# Editing a minibinder against an HNH nuclease domain

A phenylalanine on one of the target's helices sits between two kinds of chemistry, with greasy isoleucine and valine side chains nearby and a charged arginine and aspartate also close at hand. The target is an HNH nuclease domain-containing protein from Halomonas, and a 93-residue minibinder meets this mixed surface with two helices. All structures and outcomes here come from computation, so they are plausible predictions that no measurement has checked.

Target sequence: MGTERKAWTDIHRLLALSLYCRLTFGQLHRERSEVIWLAERMGRSASSVAMKLSNYASLDPEVLALGKKGLTGASHQDRLLWQRFIAEPETVARECEAAWLALGAEVERDEQENDYTGQDTVVLQKRRVGQSLFRKAVMIRYDTRCVITGLRHEDLLIASHIVPWQSRPEFRLDPANGLSLNALHDRAFDKGLLAIDAEDRIRVSPELAEVG

Starting binder: MKELSDKQILKKLLLIVKIAKEMIMKNPKDKDYLKKAKRLLKNIRYFAKKYEKVKDFNEEERELLEELYKNIKEGLKEVKKRLKEVKEEEEAQ

Modelled complex:
Amino acid sequence: MGTERKAWTDIHRLLALSLYCRLTFGQLHRERSEVIWLAERMGRSASSVAMKLSNYASLDPEVLALGKKGLTGASHQDRLLWQRFIAEPETVARECEAAWLALGAEVERDEQENDYTGQDTVVLQKRRVGQSLFRKAVMIRYDTRCVITGLRHEDLLIASHIVPWQSRPEFRLDPANGLSLNALHDRAFDKGLLAIDAEDRIRVSPELAEVG
Amino acid sequence: MKELSDKQILKKLLLIVKIAKEMIMKNPKDKDYLKKAKRLLKNIRYFAKKYEKVKDFNEEERELLEELYKNIKEGLKEVKKRLKEVKEEEEAQ
Repeated sequence: MGTERKAWTDIHRLLALSLYCRLTFGQLHRERSEVIWLAERMGRSASSVAMKLSNYASLDPEVLALGKKGLTGASHQDRLLWQRFIAEPETVARECEAAWLALGAEVERDEQENDYTGQDTVVLQKRRVGQSLFRKAVMIRYDTRCVITGLRHEDLLIASHIVPWQSRPEFRLDPANGLSLNALHDRAFDKGLLAIDAEDRIRVSPELAEVG
Repeated sequence: MKELSDKQILKKLLLIVKIAKEMIMKNPKDKDYLKKAKRLLKNIRYFAKKYEKVKDFNEEERELLEELYKNIKEGLKEVKKRLKEVKEEEEAQ
């Protein structure tokens, strides 16, 4: 038992939730660089953070839908946060972004003390934090299936924006502005190339299926 | 990321509704699949209403929006009919 063992704070639960939403199931282990980095910033072992991530996996319907299991033992507070995420995904996504912004400020102070490795992880993740929670919310909304094919594909489903979020930032994190699509259909949908043929099948439009 | 015009966005929404209608037609006895199609239609209706509130559409775009709502209403009517038929068949067995 280490002398630096700490109770989980609400902020640390949000940071861990956001990291969970960024990683695949196979990446929830103590040797993952993102896990090690976050654990150091929390004053925790990498094993402790990996366990928290695996506890979130046990609550995640996407994990169950793909035939996988998380680690039982999620705390009451983990379950409450997860339930709030399901009920208010945009709000929780913004809280996660705020938590990562606050962590970035801490990293900048530590960087003056010569630890540059963590900087890239925090900076890179800020913009993507909310989008990872958006993706998770969209996957749960559509039962981890492509809305076009009805099929599940581990690591091939994308949460596609209906209205591009650069055009309408107010829809950026709203799961209603998302569809679960496989990568081929996501790209065609984003570019406006999908059509329905005479047999009522979804097709990529030939006149718009050029380079690009 | 490339911007889409409001007209292109409305056409994307119409395509999504047509996908939902296809799901209903292709899976007429699959209760879970029918419920998913219904959820997709309700999501698009909800989103379209939010989108309409933040945009002042021109006449052409308004016509597309009216066509969108008509198709959503048709899809919801059809999925409700199919779900009732599935329930009646289960009760007859």

That phenylalanine is the target's F171, and the binder's second helix lays F47, K50 and V54 against it. The binder's first helix covers a hydrophobic patch that includes the target's I162, L179 and F189. Each design below edits the template, meaning the best binder so far, and is compared with it.

Design 1. Q: Does K12I compromise binding relative to the template? A: Yes, the prediction is far worse. On the binder's first helix, K12 rests against the target's F189 and hydrogen bonds to the backbone of I162. Isoleucine is shorter and has no polar tip, and with it the binder has no reliable modelled placement. The site probably suits lysine's combination of a long carbon stem and an amino group.

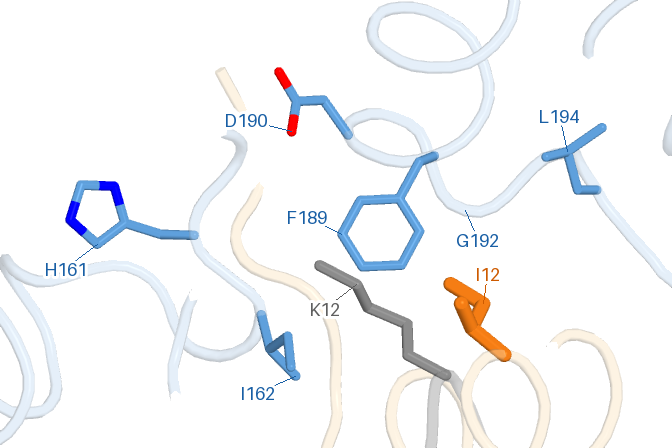
K12I beside target residues including I162, F189 and D190, with the old side chain gray, the new one orange and the target's residues blue. In every panel, a dashed line is a polar contact in that particular model; the text counts only contacts that most of the models share.

Design 2. Q: Could K55A weaken the interaction with the target? A: Unlikely; it is predicted to strengthen it greatly. K55, in a binder loop, holds a positive charge near the target's positive R168, whereas alanine only grazes that arginine. Elsewhere, binder Y51 settles against R168, binder I9 reaches target P164, and the backbone of binder L4 hydrogen bonds to target S167. Relieving the repulsion probably lets this region seat better. K55A joins the template.

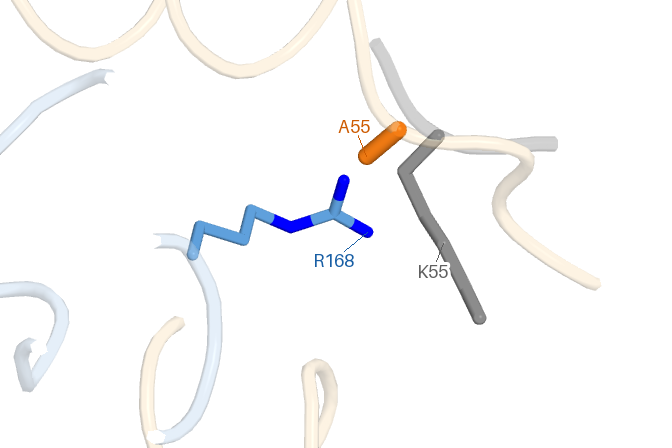
K55A beside the target's R168.

Design 3. Q: What is the net effect of Y51Q on binding? A: A predicted loss. Y51, on the binder's second helix, lies against the target's V163 and R168. Glutamine hydrogen bonds to R168 and touches target F171, but leaves V163. Binder I9 also parts from target P164, and binder V54 trades its backbone hydrogen bond to R168 for simple contact. The broad ring seems to support this corner better than an amide does, and Y51 stays.

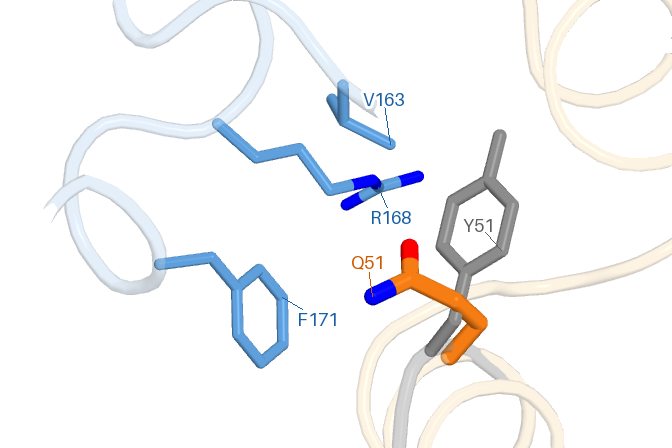
Y51Q with the target's V163, R168 and F171.

Design 4. Q: Does N43V compromise binding? A: Yes, predicted binding falls sharply. N43, on the binder's second helix, hydrogen bonds to the target's R141, Y142 and A176 backbone, and also leans on Y142. Valine touches only A176, and binder K36 loses its packing against target R145. A short, branched, nonpolar side chain appears unable to engage the arginine and tyrosine.

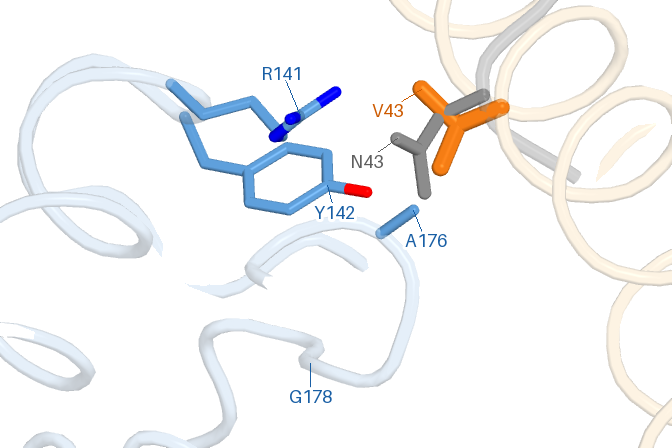
N43V with the target's R141, Y142, A176 and G178.

Design 5. Q: Could K26N weaken the interaction? A: Unlikely; it is expected to stay similar. Position 26 lies on the binder's first helix, and neither lysine nor asparagine keeps a lasting contact with the target here. That probably explains why length and charge can be given up at no evident cost. The template keeps K26.

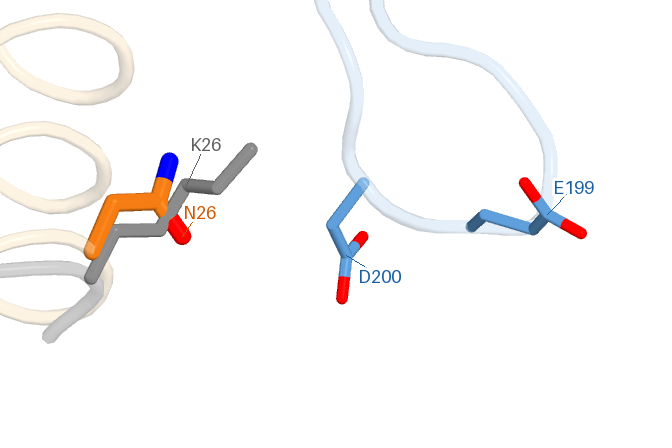
K26N with the target's E199 and D200.

Design 6. Q: What is the net effect on binding when the template takes R39D? A: No net effect is predicted. R39, on the binder's second helix, donates a hydrogen bond to the backbone of target R141. Aspartate finds no consistent partner, while binder N43 gains contact with target A176. Since even a charge reversal is tolerated, the arginine's bond seems to contribute little. The edit is not carried forward.

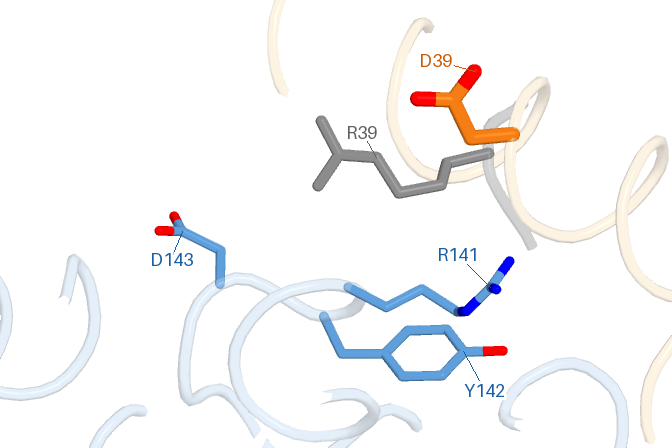
R39D with the target's R141, Y142 and D143.

Design 7. Q: Does N43W compromise binding relative to the template? A: No, it is predicted to match it. Tryptophan gives up asparagine's hydrogen bonds but spreads its ring against the target's R141 and Y142. Binder K12 gains contact with target I162, while binder K36 and R39 lose their respective holds on target R145 and R141. Broad packing may make up for the missing polar bonds in a way valine cannot. N43 stays.

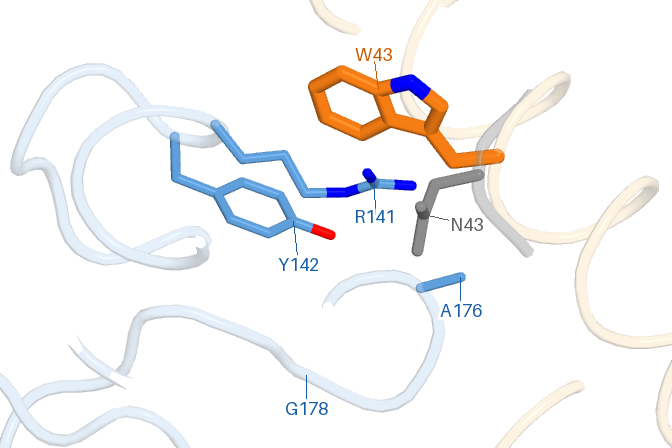
N43W with the target's R141, Y142, A176 and G178.

Design 8. Q: Could F47A weaken the interaction? A: Yes, it is predicted to weaken it severely. F47 reaches from the binder's second helix into a pocket lined by the target's I162, V163, F171, A176 and N177. With alanine, the modelled complex is too uncertain for its contacts to be read. A methyl group presumably leaves most of this largely hydrophobic pocket empty.

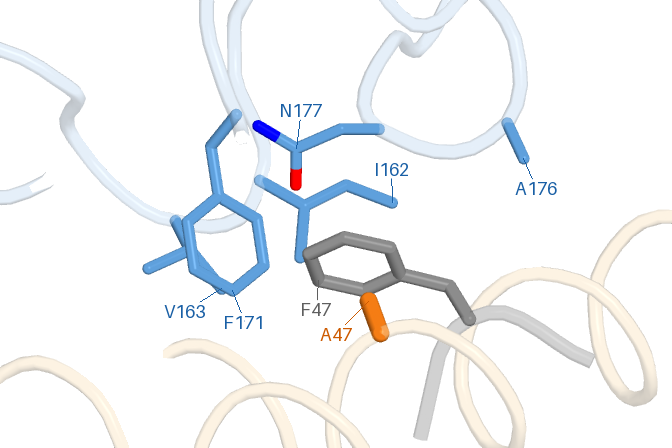
F47A among the target's I162, V163, F171, A176 and N177.

Design 9. Q: What does N43H do to binding overall? A: It brings a computed loss. Histidine preserves the hydrogen bonds to the target's Y142 and A176 backbone and rests against both residues, but loses R141. One reading fits every residue tried here: asparagine and tryptophan engage both R141 and Y142, histidine misses R141 and fares worse, and valine misses both and fares far worse.

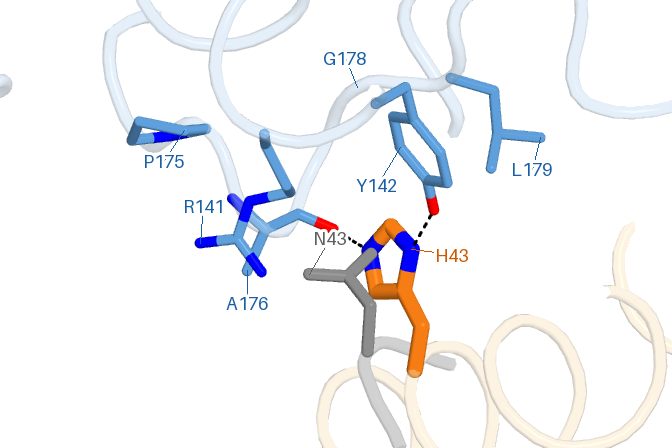
N43H with target residues including R141, Y142 and A176.

Design 10. Q: Does K12I compromise binding now that the template carries K55A? A: Yes, the predicted loss is again large. In this template, binder K12 lies against target F189 without the hydrogen bond to I162, yet isoleucine still leaves the binder with no dependable placement. That bond alone therefore cannot explain the preference for lysine, and its reach or charge probably matters.

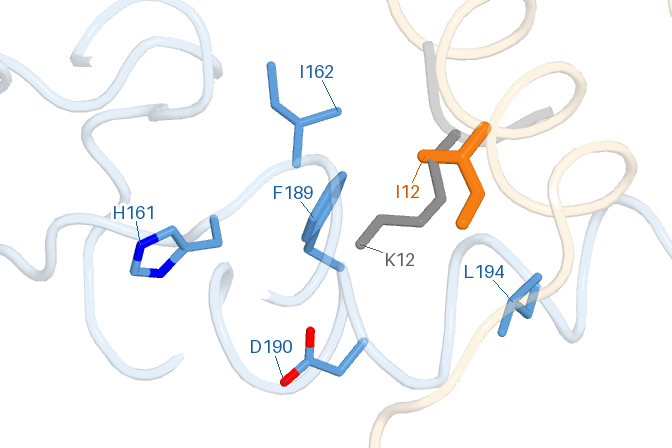
K12I with target residues including I162, F189 and D190.

Design 11. Q: Could M1H weaken the interaction? A: Unlikely; the prediction is about the same. M1, in the loop that begins the binder, only brushes the target's Q166, and histidine makes no persistent contact. There seems to be little to gain or lose at this fringe, and the template keeps methionine.

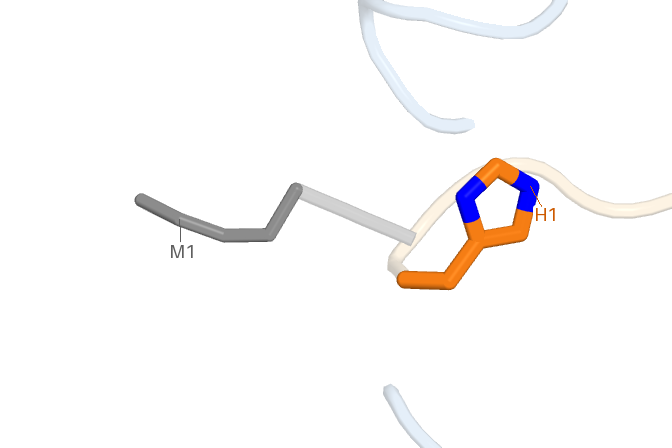
M1H, with the old binder laid onto the new pose and no target residue near enough to draw.

Design 12. Q: What is the net effect of K50F on binding? A: A large predicted loss. K50, on the binder's second helix, forms a salt bridge with the target's D174. Phenylalanine might look like a good neighbor for target F171, but no trustworthy bound arrangement emerges. The likely cost is replacing the aspartate's charged partner with a bulky, nonpolar ring.

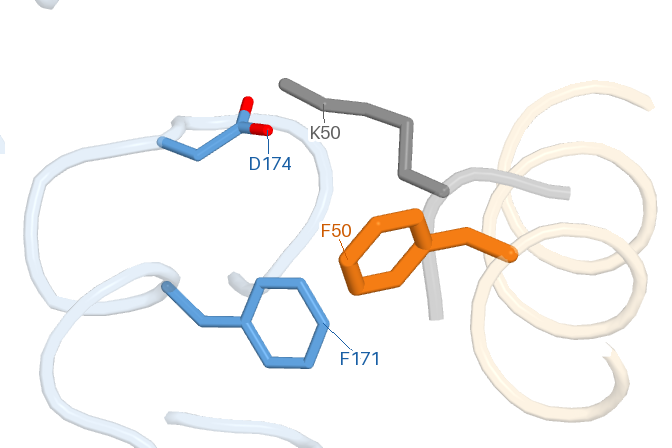
K50F with the target's F171 and D174.

Design 13. Q: Does I16F+A55W compromise binding relative to the template? A: Yes, it is predicted to bind less well. On the binder's first helix, I16 touches the target's L179 and F189, and phenylalanine extends that to V147, I148 and L181. In the loop, tryptophan lies against target R168 and F171, where alanine hardly reaches R168. However, binder I9 leaves target P164, and binder V54 loses its backbone hydrogen bond to R168. Extra bulk may disturb the surrounding fit, though neither edit can be blamed alone. Both are dropped.

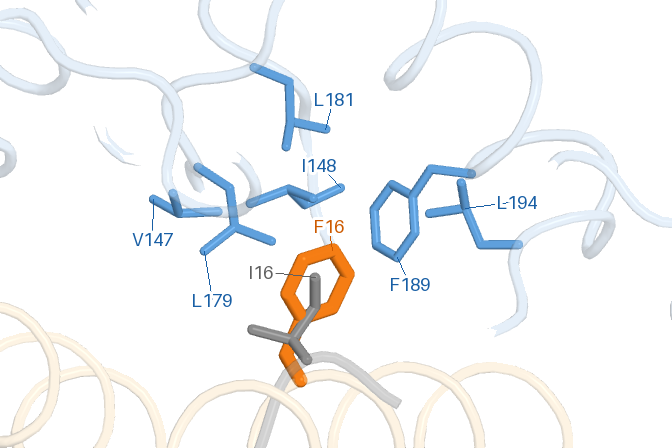
I16F with target residues including V147, I148, L179, L181 and F189.

Design 14. Q: Could L13F weaken the interaction? A: Unlikely; it is expected to strengthen it. L13, on the binder's first helix, touches the target's I162, and phenylalanine covers V163 as well. Binder K12, N43 and K50 also gain contact with target I162, A176 and F171, respectively. The larger ring plausibly fits this hydrophobic stretch of loop more fully. L13F joins K55A in the template.

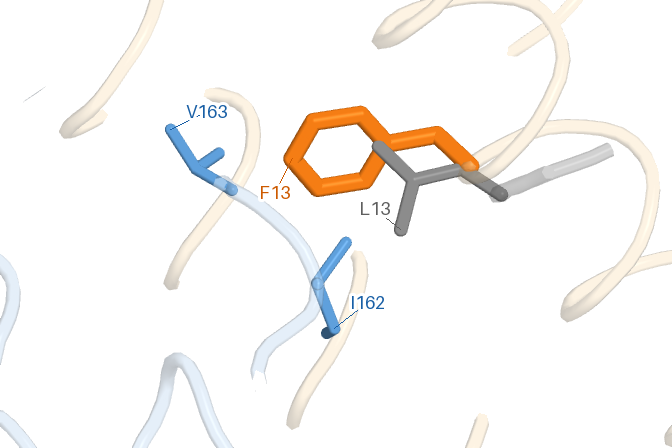
L13F with the target's I162 and V163.

Design 15. Q: What is the net effect on binding when the template takes F13L+K36F? A: A predicted gain. Binder position 13 returns to leucine, keeping target I162 and giving up V163. On the second helix, K36 sits against the target's like-charged R145, whereas phenylalanine nestles among Y142, R145, V147 and G150. Binder Y33, R39 and N43 gain contacts nearby, while E3, L4 and I9 lose some around target P164 and S167. This binder differs from design 2 only by K36F, so the advance over that design belongs to the new ring, probably through added packing and relieved repulsion. It becomes the template.

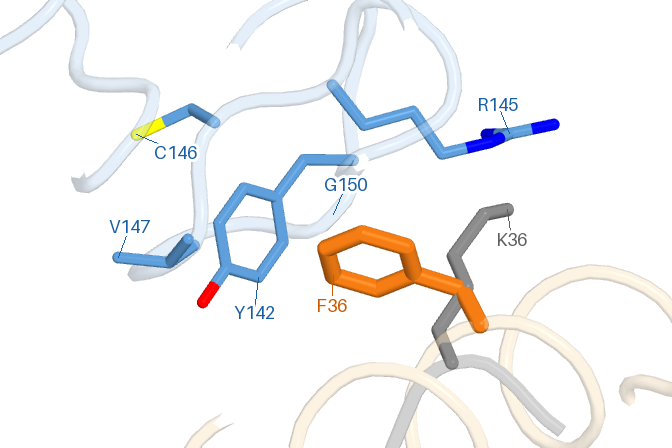
K36F with the target's Y142, R145, C146, V147 and G150.

Design 16. Q: Does L4I compromise binding? A: No, predicted binding matches the template. In the binder's opening loop, leucine and isoleucine both rest on the target's P164, which appears to accept either shape. Farther away, binder K26 gains a hydrogen bond to the backbone of target D200, and binder K18 loses touch with target I196. L4 stays.

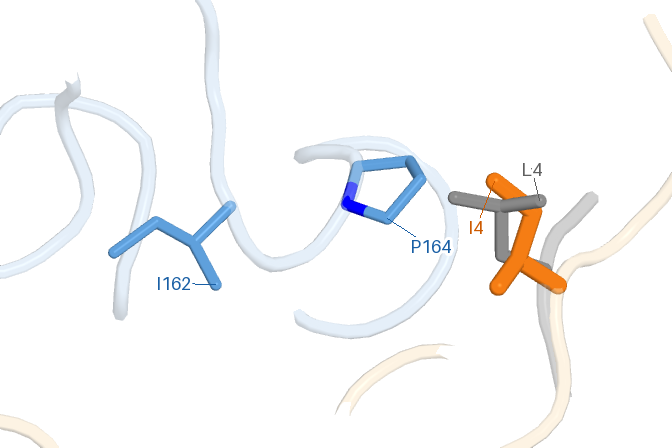
L4I with the target's I162 and P164.

Design 17. Q: Could D32E weaken the interaction? A: Unlikely; it is computed to stay similar. D32, on the binder's second helix, scarcely reaches the target's R145, while the longer glutamate forms a salt bridge with it. The contacts do not explain why that brings no benefit, although salt bridges exposed to water often add little. The template keeps D32.

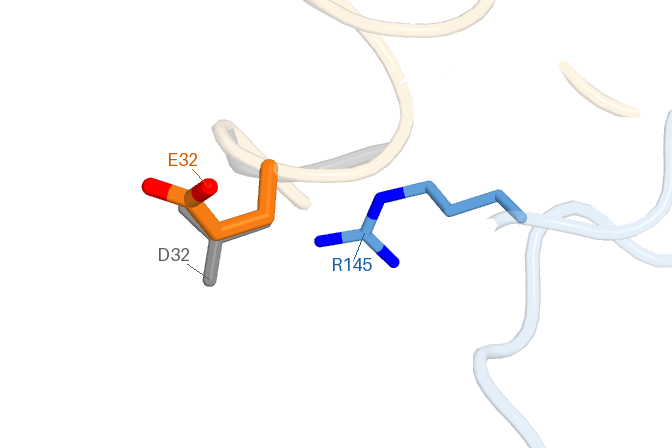
D32E beside the target's R145.

Design 18. Q: What does A55S do to binding overall? A: No net change is predicted. Serine in this binder loop hydrogen bonds to the target's R168, which alanine only skims, but binder V54 stops packing against that arginine. The two changes may offset each other, and both small residues avoid lysine's positive charge. Alanine stays.

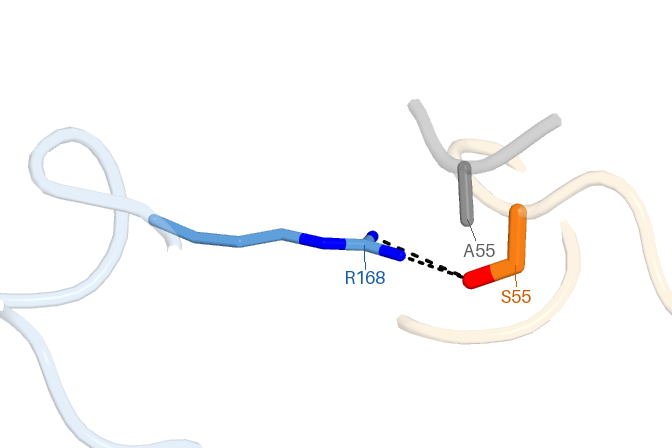
A55S beside the target's R168.

The best binder overall is design 15, which differs from the start by K36F+K55A. It is predicted to bind far better than the starting binder, and its interface is modelled with confidence.

Final binder: MKELSDKQILKKLLLIVKIAKEMIMKNPKDKDYLKFAKRLLKNIRYFAKKYEKVADFNEEERELLEELYKNIKEGLKEVKKRLKEVKEEEEAQ

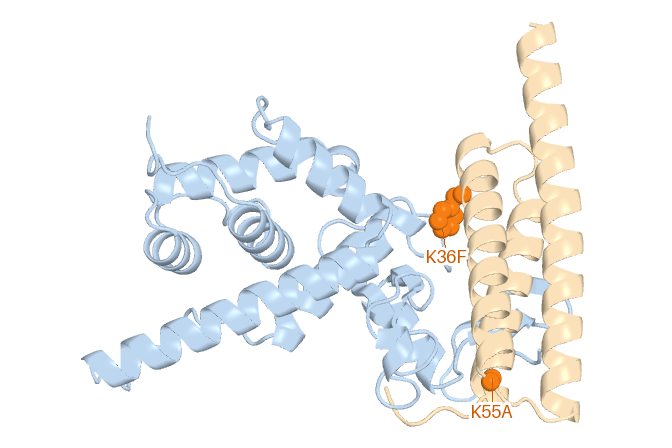
The whole final complex, with the target pale blue, the binder pale orange and the side chains changed by K36F+K55A as orange spheres.

What does this target want from a binder? On the second helix, the predictions favor aromatic rings: F47 in the pocket beside target F171, F36 against target Y142 and V147, and Y51 against target V163. Position 43 does best with a side chain that engages both R141 and Y142 of the target, whether by asparagine's hydrogen bonds or tryptophan's broad face. The predictions also favor lysine at 50, paired with target D174, and at 12, where in the final complex it lies along target F189 and forms a salt bridge with D190.

The first helix supplies hydrophobic contact through I9, L13, L15, I16 and I19, though only 13 and 16 are varied here. Phenylalanine at 13 is favorable in a binder carrying K36 and remains untested alongside F36. Loop position 55 is best kept small and uncharged, as alanine or serine, while positions 1, 4, 26, 32 and 39 tolerate the edits tried.

The predictions argue against shrinking F47, replacing K12 with isoleucine or K50 with phenylalanine, putting valine or histidine at 43 or glutamine at 51, and enlarging 16 and 55 together. They favor keeping lysines where the target offers an aspartate, and removing them where they face its R145 or R168.